# Side-chain swaps in a minibinder against an Arabidopsis Gnk2-homologous domain

This site poses a mixed chemical problem: an exposed strand edge offers backbone hydrogen bonds, while the adjoining sheet sets hydrophobic side chains among polar and charged ones. The target is the Gnk2-homologous domain of putative cysteine-rich repeat secretory protein 21 from Arabidopsis thaliana. All structures and outcomes here are computed, and none is measured.

Target sequence: YQNNFFMYNAKDVSGDIELFNKNTRDLLHELKEKANIKSKKDFMYAAGEKGLGEKKLYAMVQCTKDLTPNNCNVCLNWIMAKLPKCCKGKQGGRVLSTSCNFRYELYPF

Starting 64-residue binder: SEEEKMELARKVVEKVAKRNKLRIPKSLKEYFIELAVYVPEGYVYEGEYAEFFIEALREYKKLQ

In silico complex, binder last:
């Protein structure tokens, strides 16, 4: 079952919070698609970055290897739906479940 | 050393989980052990296991 542990950086982003949240959501969904397409080697994992002017957004998504691509997509969609509650407007966030997790930060990790 | 820190963190996580009568899925237990060693500053923890992790982190830091 879905066990949800999350953590967030207490520091708020400055500037356009709605644009930041959109960029974060967009990057995470892009990585979700990459993770499910690359089922050859390090399948179920993707990391990437996106420029935000003078800062960069860094993110990753991951599913456990026992998931099918479809179940990985479902799991990641489920935890990404938590973004408004966990991490809206924060400089970093992470949601962990038993089967998948994501993370984003304004520094490389 | 790094291995010593990870082993200590594992002992603390397992001790605190047993003390709280928690059955933690293996994948999450390994994440909590890693988090205790590499915890970023200024983070808030919420959701399932948050109180457990805060307790474990506090104990691990005492031993550092």
């Amino acid at each position: 079952y879905q066990n949800n542990f999350f953590m967030y950086n207490a520091k708020d982003v400055s500037g356009d919070i709605e644009l930041f949240n959109k960029n974060t959501r967009d990057l995470l969904h892009e990585l979700k698609e990459k993770a499910n397409i690359k089922s050859k080697k390090d399948f179920m994992y993707a990391a990437g970055e996106k420029g935000l002017g003078e800062k960069k957004l860094y993110a990753m998504v991951q599913c456990t290897k026992d998931l099918t691509p479809n179940n990985c997509n479902v799991c990641l969609n489920w935890i990404m739906a938590k973004l408004p509650k966990c991490c809206k407007g924060k400089q970093g966030g992470r949601v962990l479940s038993t089967s998948c997790n994501f993370r984003y930060e304004l520094y490389p990790f | 050393s790094e291995e010593e820190k990870m082993e200590l963190a594992r002992k603390v996580v397992e001790k605190v989980a047993k003390r709280n009568k928690l059955r933690i899925p293996k994948s999450l237990k390994e994440y909590f052990i890693e988090l205790a060693v590499y915890v970023p500053e200024g983070y808030v923890y919420e959701g399932e296991y948050a109180e457990f992790f805060i307790e474990a982190l506090r104990e691990y830091k005492k031993l550092q």

In the starting model, binder residues 42–48 run alongside target residues 4–10, while helix 2 lies across the sheet. Each step modifies the template, meaning the best design so far, and is compared with it. Swaps always refer to binder residues.

## The binder strand and its surroundings

Step 1 combines P25→L with Y43→H, and a large loss of binding is predicted. In the template, loop residue P25 rests on target T98, while strand residue Y43 covers target M7, Y8 and N9 and hydrogen-bonds to E105. The variant has no reliable docked position. Histidine may be too short to replace tyrosine, or the loop may need proline's rigidity.

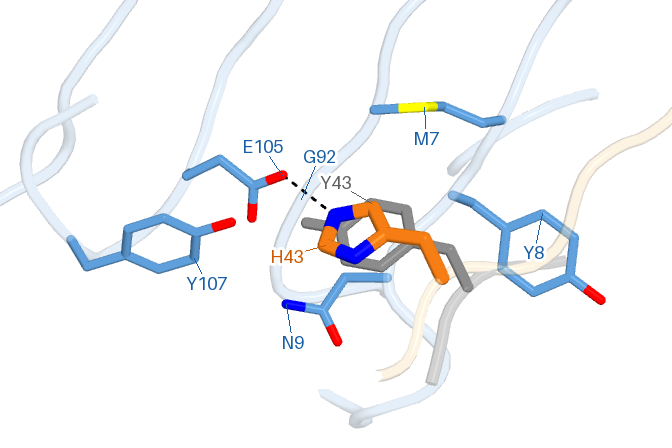
Y43→H near target M7, Y8, N9 and E105, with the old side chain gray, the new one orange and target residues blue. Dashes in these pictures mark polar contacts in a single prediction; some don't hold up in repeat predictions, and the text doesn't count them.

Step 2, A50→E in helix 3, is predicted to weaken binding. Both side chains only graze target F5. Elsewhere, binder Y43 gains packing against target E105, but binder P40 leaves target M7. A charge may be unwelcome beside the phenyl ring, although the contacts give no clear cause.

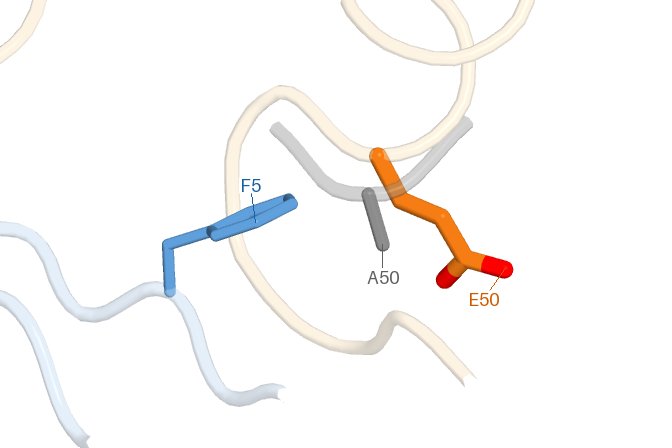
A50→E beside target F5.

Step 3 pairs P25→L with F53→L and is strongly disfavored by the calculation. No dependable complex forms. Besides changing the proline at target T98, it removes a helix 3 ring that packs against target F5. P25→L is shared with step 1, which makes it suspect, but it never appears alone.

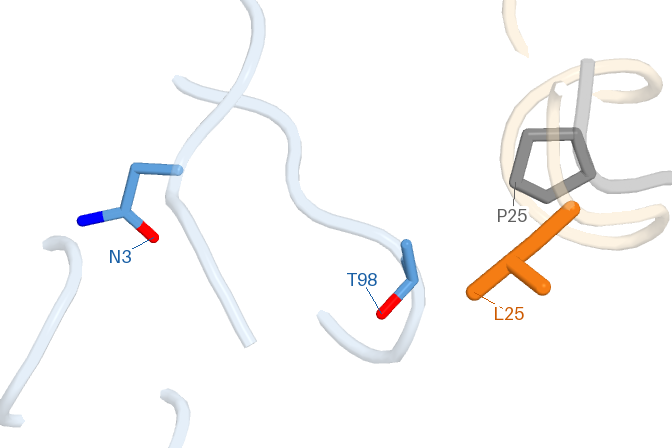
P25→L near target N3 and T98.

In step 4, P40→F and E48→M sharply decrease predicted affinity. These loop positions flank the strand: P40 contacts target M7, and E48 lies against target N3 and bonds to N4 through the backbone. The variant's placement is uncertain. Methionine can make the same backbone bond, so the bulky replacement for proline is a plausible but unproven cause.

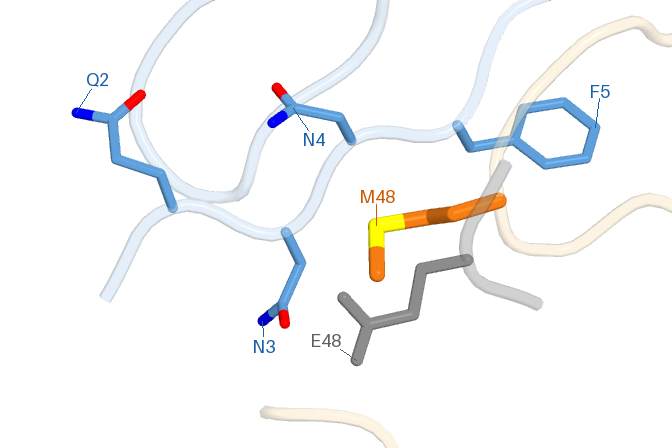
E48→M, laid onto the template's pose, near target Q2, N3, N4 and F5.

Step 5 introduces L35→K and V44→T, giving a large predicted loss. L35 in helix 2 packs on target M7, and strand residue V44 both touches target Y8 and pairs with its backbone. The variant cannot be placed reliably. Both swaps add polarity at hydrophobic contacts, perhaps making them costlier to bury.

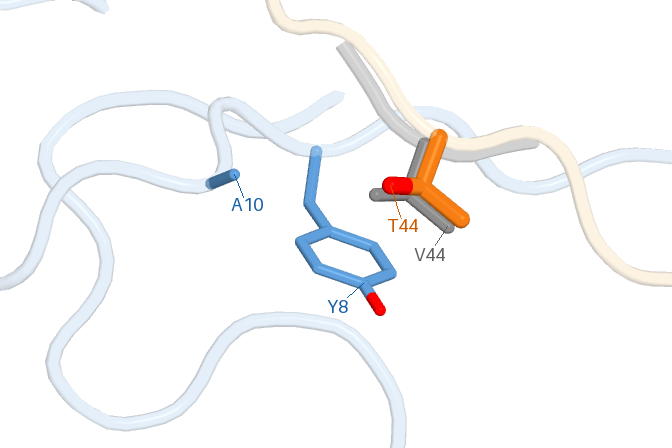
V44→T beside target Y8 and A10.

## Helix 2 and the central patch

Step 6, Y31→Q with G42→N, leaves predicted binding essentially unchanged, and the template stays. In helix 2, glutamine keeps tyrosine's packing on target L96 and its hydrogen bond to N101, but drops the bond to Q62. Binder N42 preserves the loop's backbone bond to target A10. Neither original side chain appears essential here.

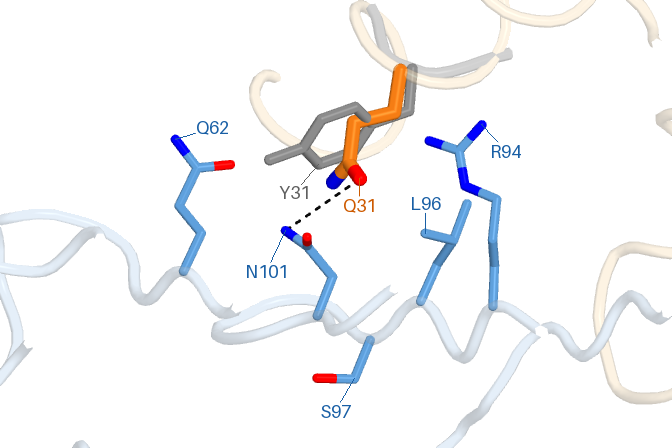
Y31→Q among target Q62, R94, L96, S97 and N101.

Step 7 makes F32→Y and Y45→L, which together are predicted to weaken binding greatly. F32 reaches target F5 from helix 2, while Y45 spans target F5 and M7 from the strand. No credible pose remains. An added hydroxyl or a lost ring could each disturb this hydrophobic patch.

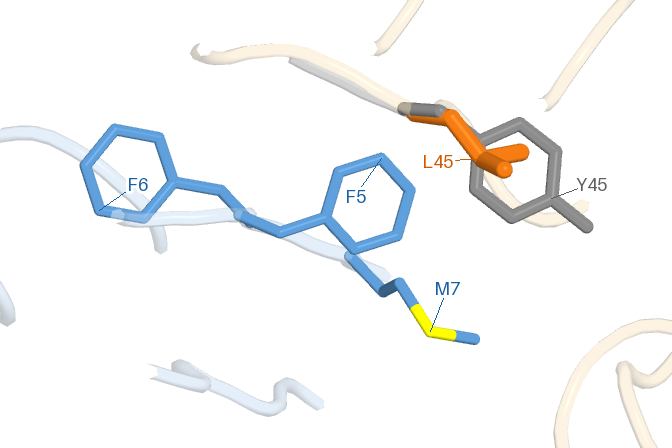
Y45→L beside target F5, F6 and M7.

For step 8, Y45→M with Y49→G, predicted affinity decreases. Methionine still reaches target F5 but misses M7, and loop position 49 remains marginal to F5. Binder L28 also loses target L96, and binder P40 loses M7. Methionine seems an incomplete substitute for the ring, though glycine may also loosen the loop.

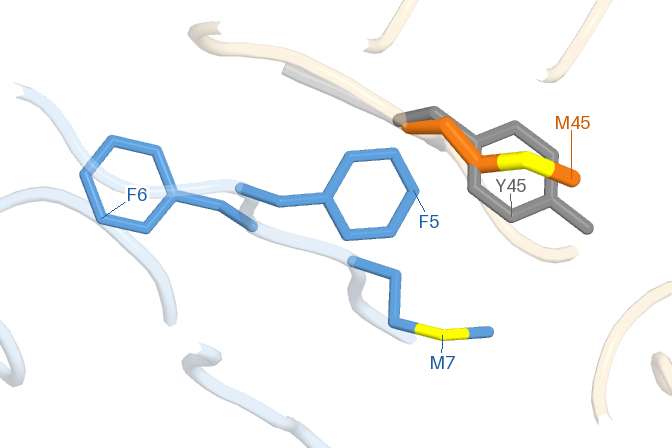
Y45→M beside target F5, F6 and M7.

Step 9, L28→Y in helix 2, is predicted to strengthen binding. Tyrosine retains leucine's contacts with target L96, S97 and T98, extends to F5, and hydrogen-bonds to the L96 backbone. Binder S27 now packs on target T98, and binder Y31 trades its bond to target Q62 for one to the S97 backbone. A ring with a polar tip appears to suit this hydrophobic spot bordered by exposed backbone. The variant becomes the template.

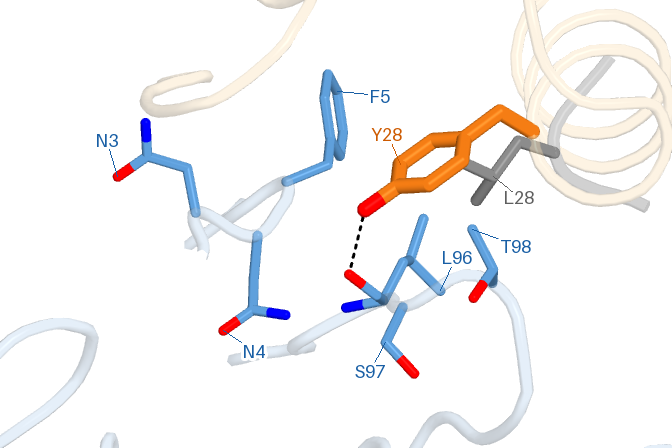
L28→Y among target N3, F5, L96, S97 and T98.

## The sheet face and the end of the strand

Step 10 combines Y31→R with E48→H for a predicted gain. Arginine keeps the packing on target L96, but gives up the N101 contact and S97 bond and sits near the like-charged target R94. Binder S27 loses its packing on target T98. Histidine preserves the backbone bond to target N4 and packs on N4 as well as N3. That closer fit may help, whereas the contacts suggest no benefit from arginine. Both swaps are carried forward.

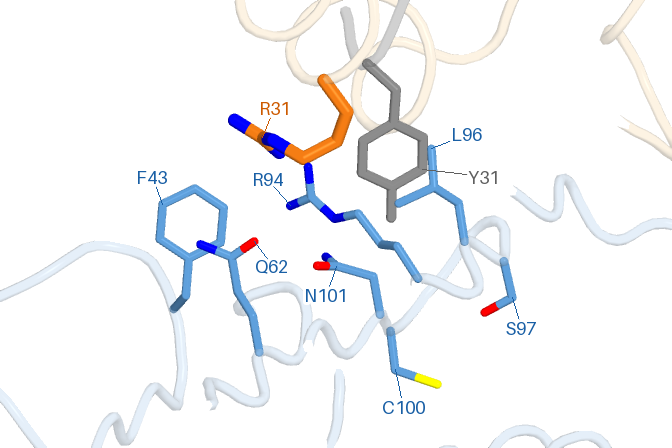
Y31→R among target Q62, R94, L96, S97 and N101.

Step 11 applies Y45→L alone, and predicted affinity falls steeply. The tyrosine bridging target F5 and M7 is gone, and the binder has no reliable pose. This swap could therefore account for step 7 without F32→Y. Together with the methionine variant, it suggests that the position needs a broad ring more than hydrophobicity alone.

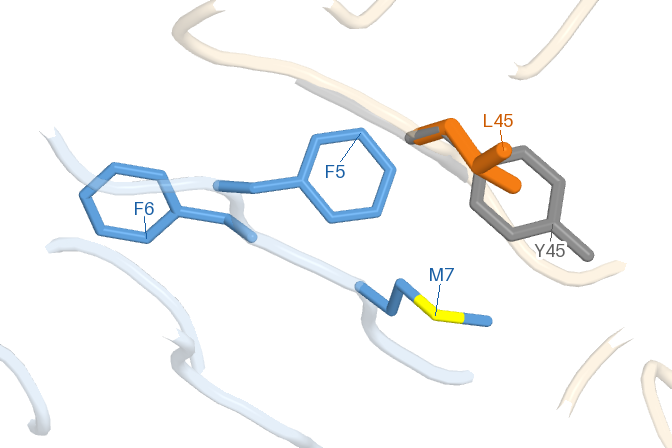
Y45→L next to target F5, F6 and M7.

Step 12, L35→I with H48→L, is favored by the calculation. Isoleucine keeps the contact with target M7, and leucine keeps both the packing on target N3 and N4 and the backbone bond. The differences lie elsewhere: binder E34 forms a salt bridge with target R94, V39 replaces P40 against target M7, and Y43 gains packing on target E105 while leaving G92. A subtle repositioning may explain the gain, but neither swap can be credited alone. Both enter the template.

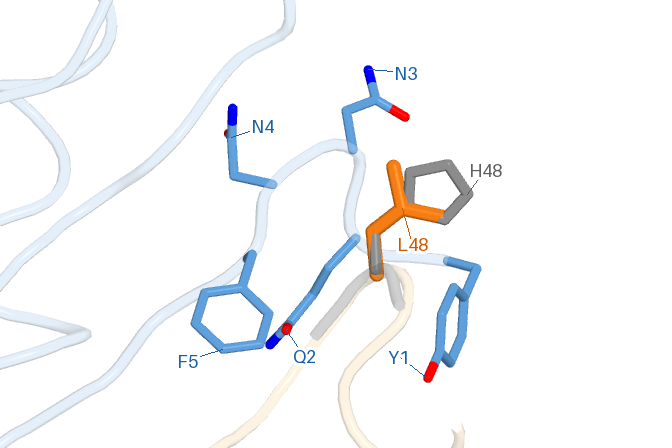
H48→L beside target Q2, N3, N4 and F5.

Step 13 restores tyrosine with R31→Y, and the calculation strongly disfavors it. Tyrosine removes the like-charge pairing with target R94, keeps L96, and regains N101 and the S97 backbone bond. Binder S27 and A50 also gain packing on target T98 and F5, respectively. However, binder Y28 loses its packing on target L96, and F32 loses target F5. In this template, the ring may displace neighbors that matter more than its own contacts.

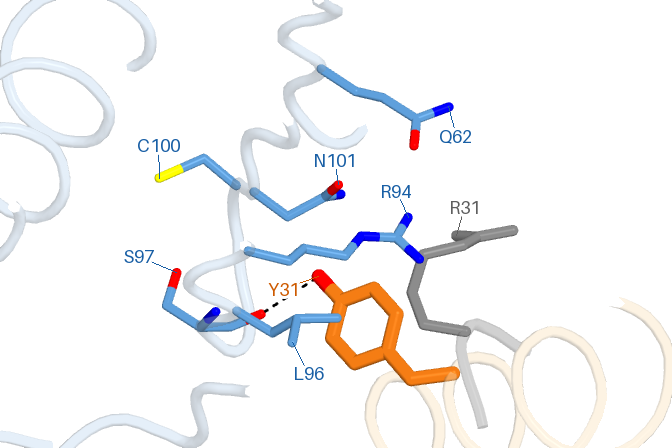
R31→Y among target Q62, R94, L96, S97 and N101.

## The strand and its supports

Step 14 pairs P40→H with F53→D, producing a large predicted loss. Template P40 now rests on target Y107, and F53 on target F5. The variant lacks a trustworthy pose. Aspartate puts a charge where a ring was packed, and histidine may relax the loop, so either could be responsible.

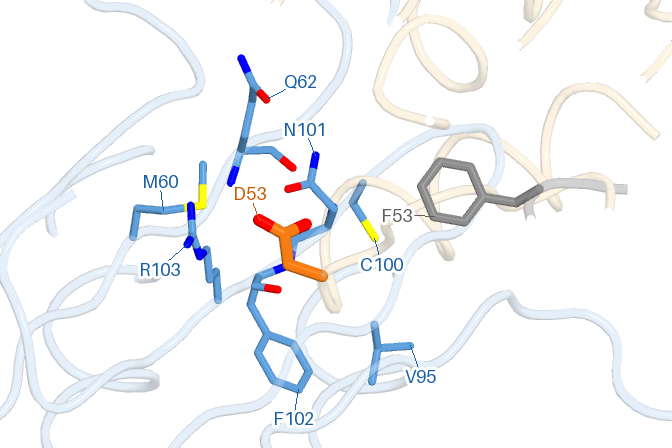
F53→D, laid onto the template's pose, with target M60, Q62, V95, N101 and R103.

With V44→L and G47→S in step 15, predicted affinity drops sharply. V44 pairs with and packs on target Y8, while the backbone of loop residue G47 bonds to target Q2. No convincing complex is modelled. Leucine is less suited to strands than valine, and serine may restrict a turn that needs glycine.

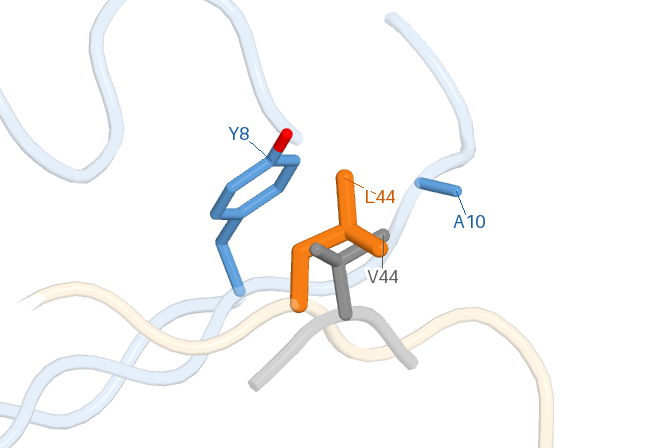
V44→L beside target Y8 and A10.

Step 16, Y43→L with E46→I, is predicted to weaken binding severely. Y43 covers target M7, Y8, N9 and E105 and hydrogen-bonds to E105 and Y107, while strand residue E46 pairs with the target F6 backbone. The variant's position is unresolved. Leucine lacks tyrosine's ring and hydroxyl, a likely cost, though E46→I may contribute.

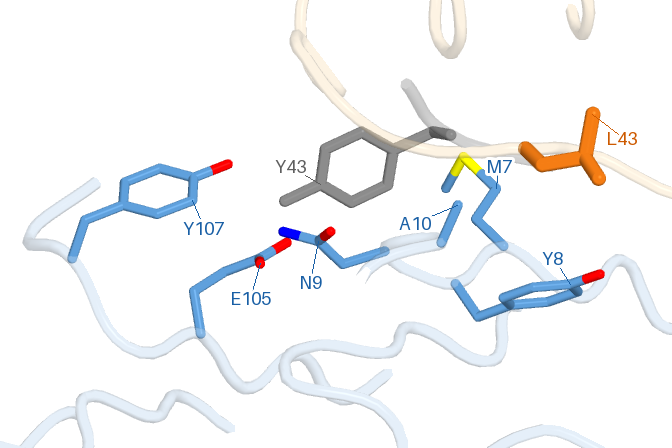
Y43→L near target M7, Y8, N9, E105 and Y107.

## The complete interface

The best design comes from step 12 and carries L28→Y, Y31→R, L35→I and E48→L. Its interface is confidently modelled, and its predicted binding is far stronger than that of the starting binder.

Final sequence: SEEEKMELARKVVEKVAKRNKLRIPKSYKERFIEIAVYVPEGYVYEGLYAEFFIEALREYKKLQ

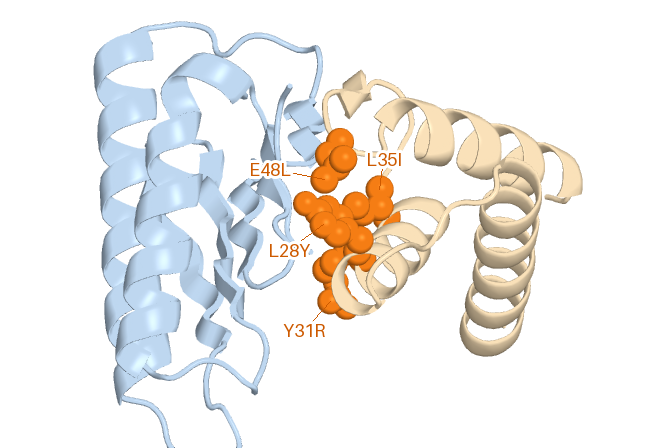
The final complex, with the target pale blue, the binder pale orange and side chains that differ from the start as orange spheres.

The predictions favor a binder whose residues 42–48 pair with the target's strand edge, while binder Y28, F32, Y45 and F53 gather around target F5. Single swaps support tyrosine at 28, reaching the target L96 backbone, and tyrosine at 45, spanning target F5 and M7. In the final context, they also support arginine over tyrosine at 31 and, in the starting design, alanine over glutamate at 50.

Paired swaps give weaker evidence for aliphatic residues at binder positions 35 and 48, and for retaining Y43, V44, G47, F53 and the prolines at 25 and 40. Binder E34 supplies a modelled charge partner for target R94. The calculations disfavor replacing the strand's tyrosines with smaller side chains, and they suggest avoiding new charges beside target F5 and M7.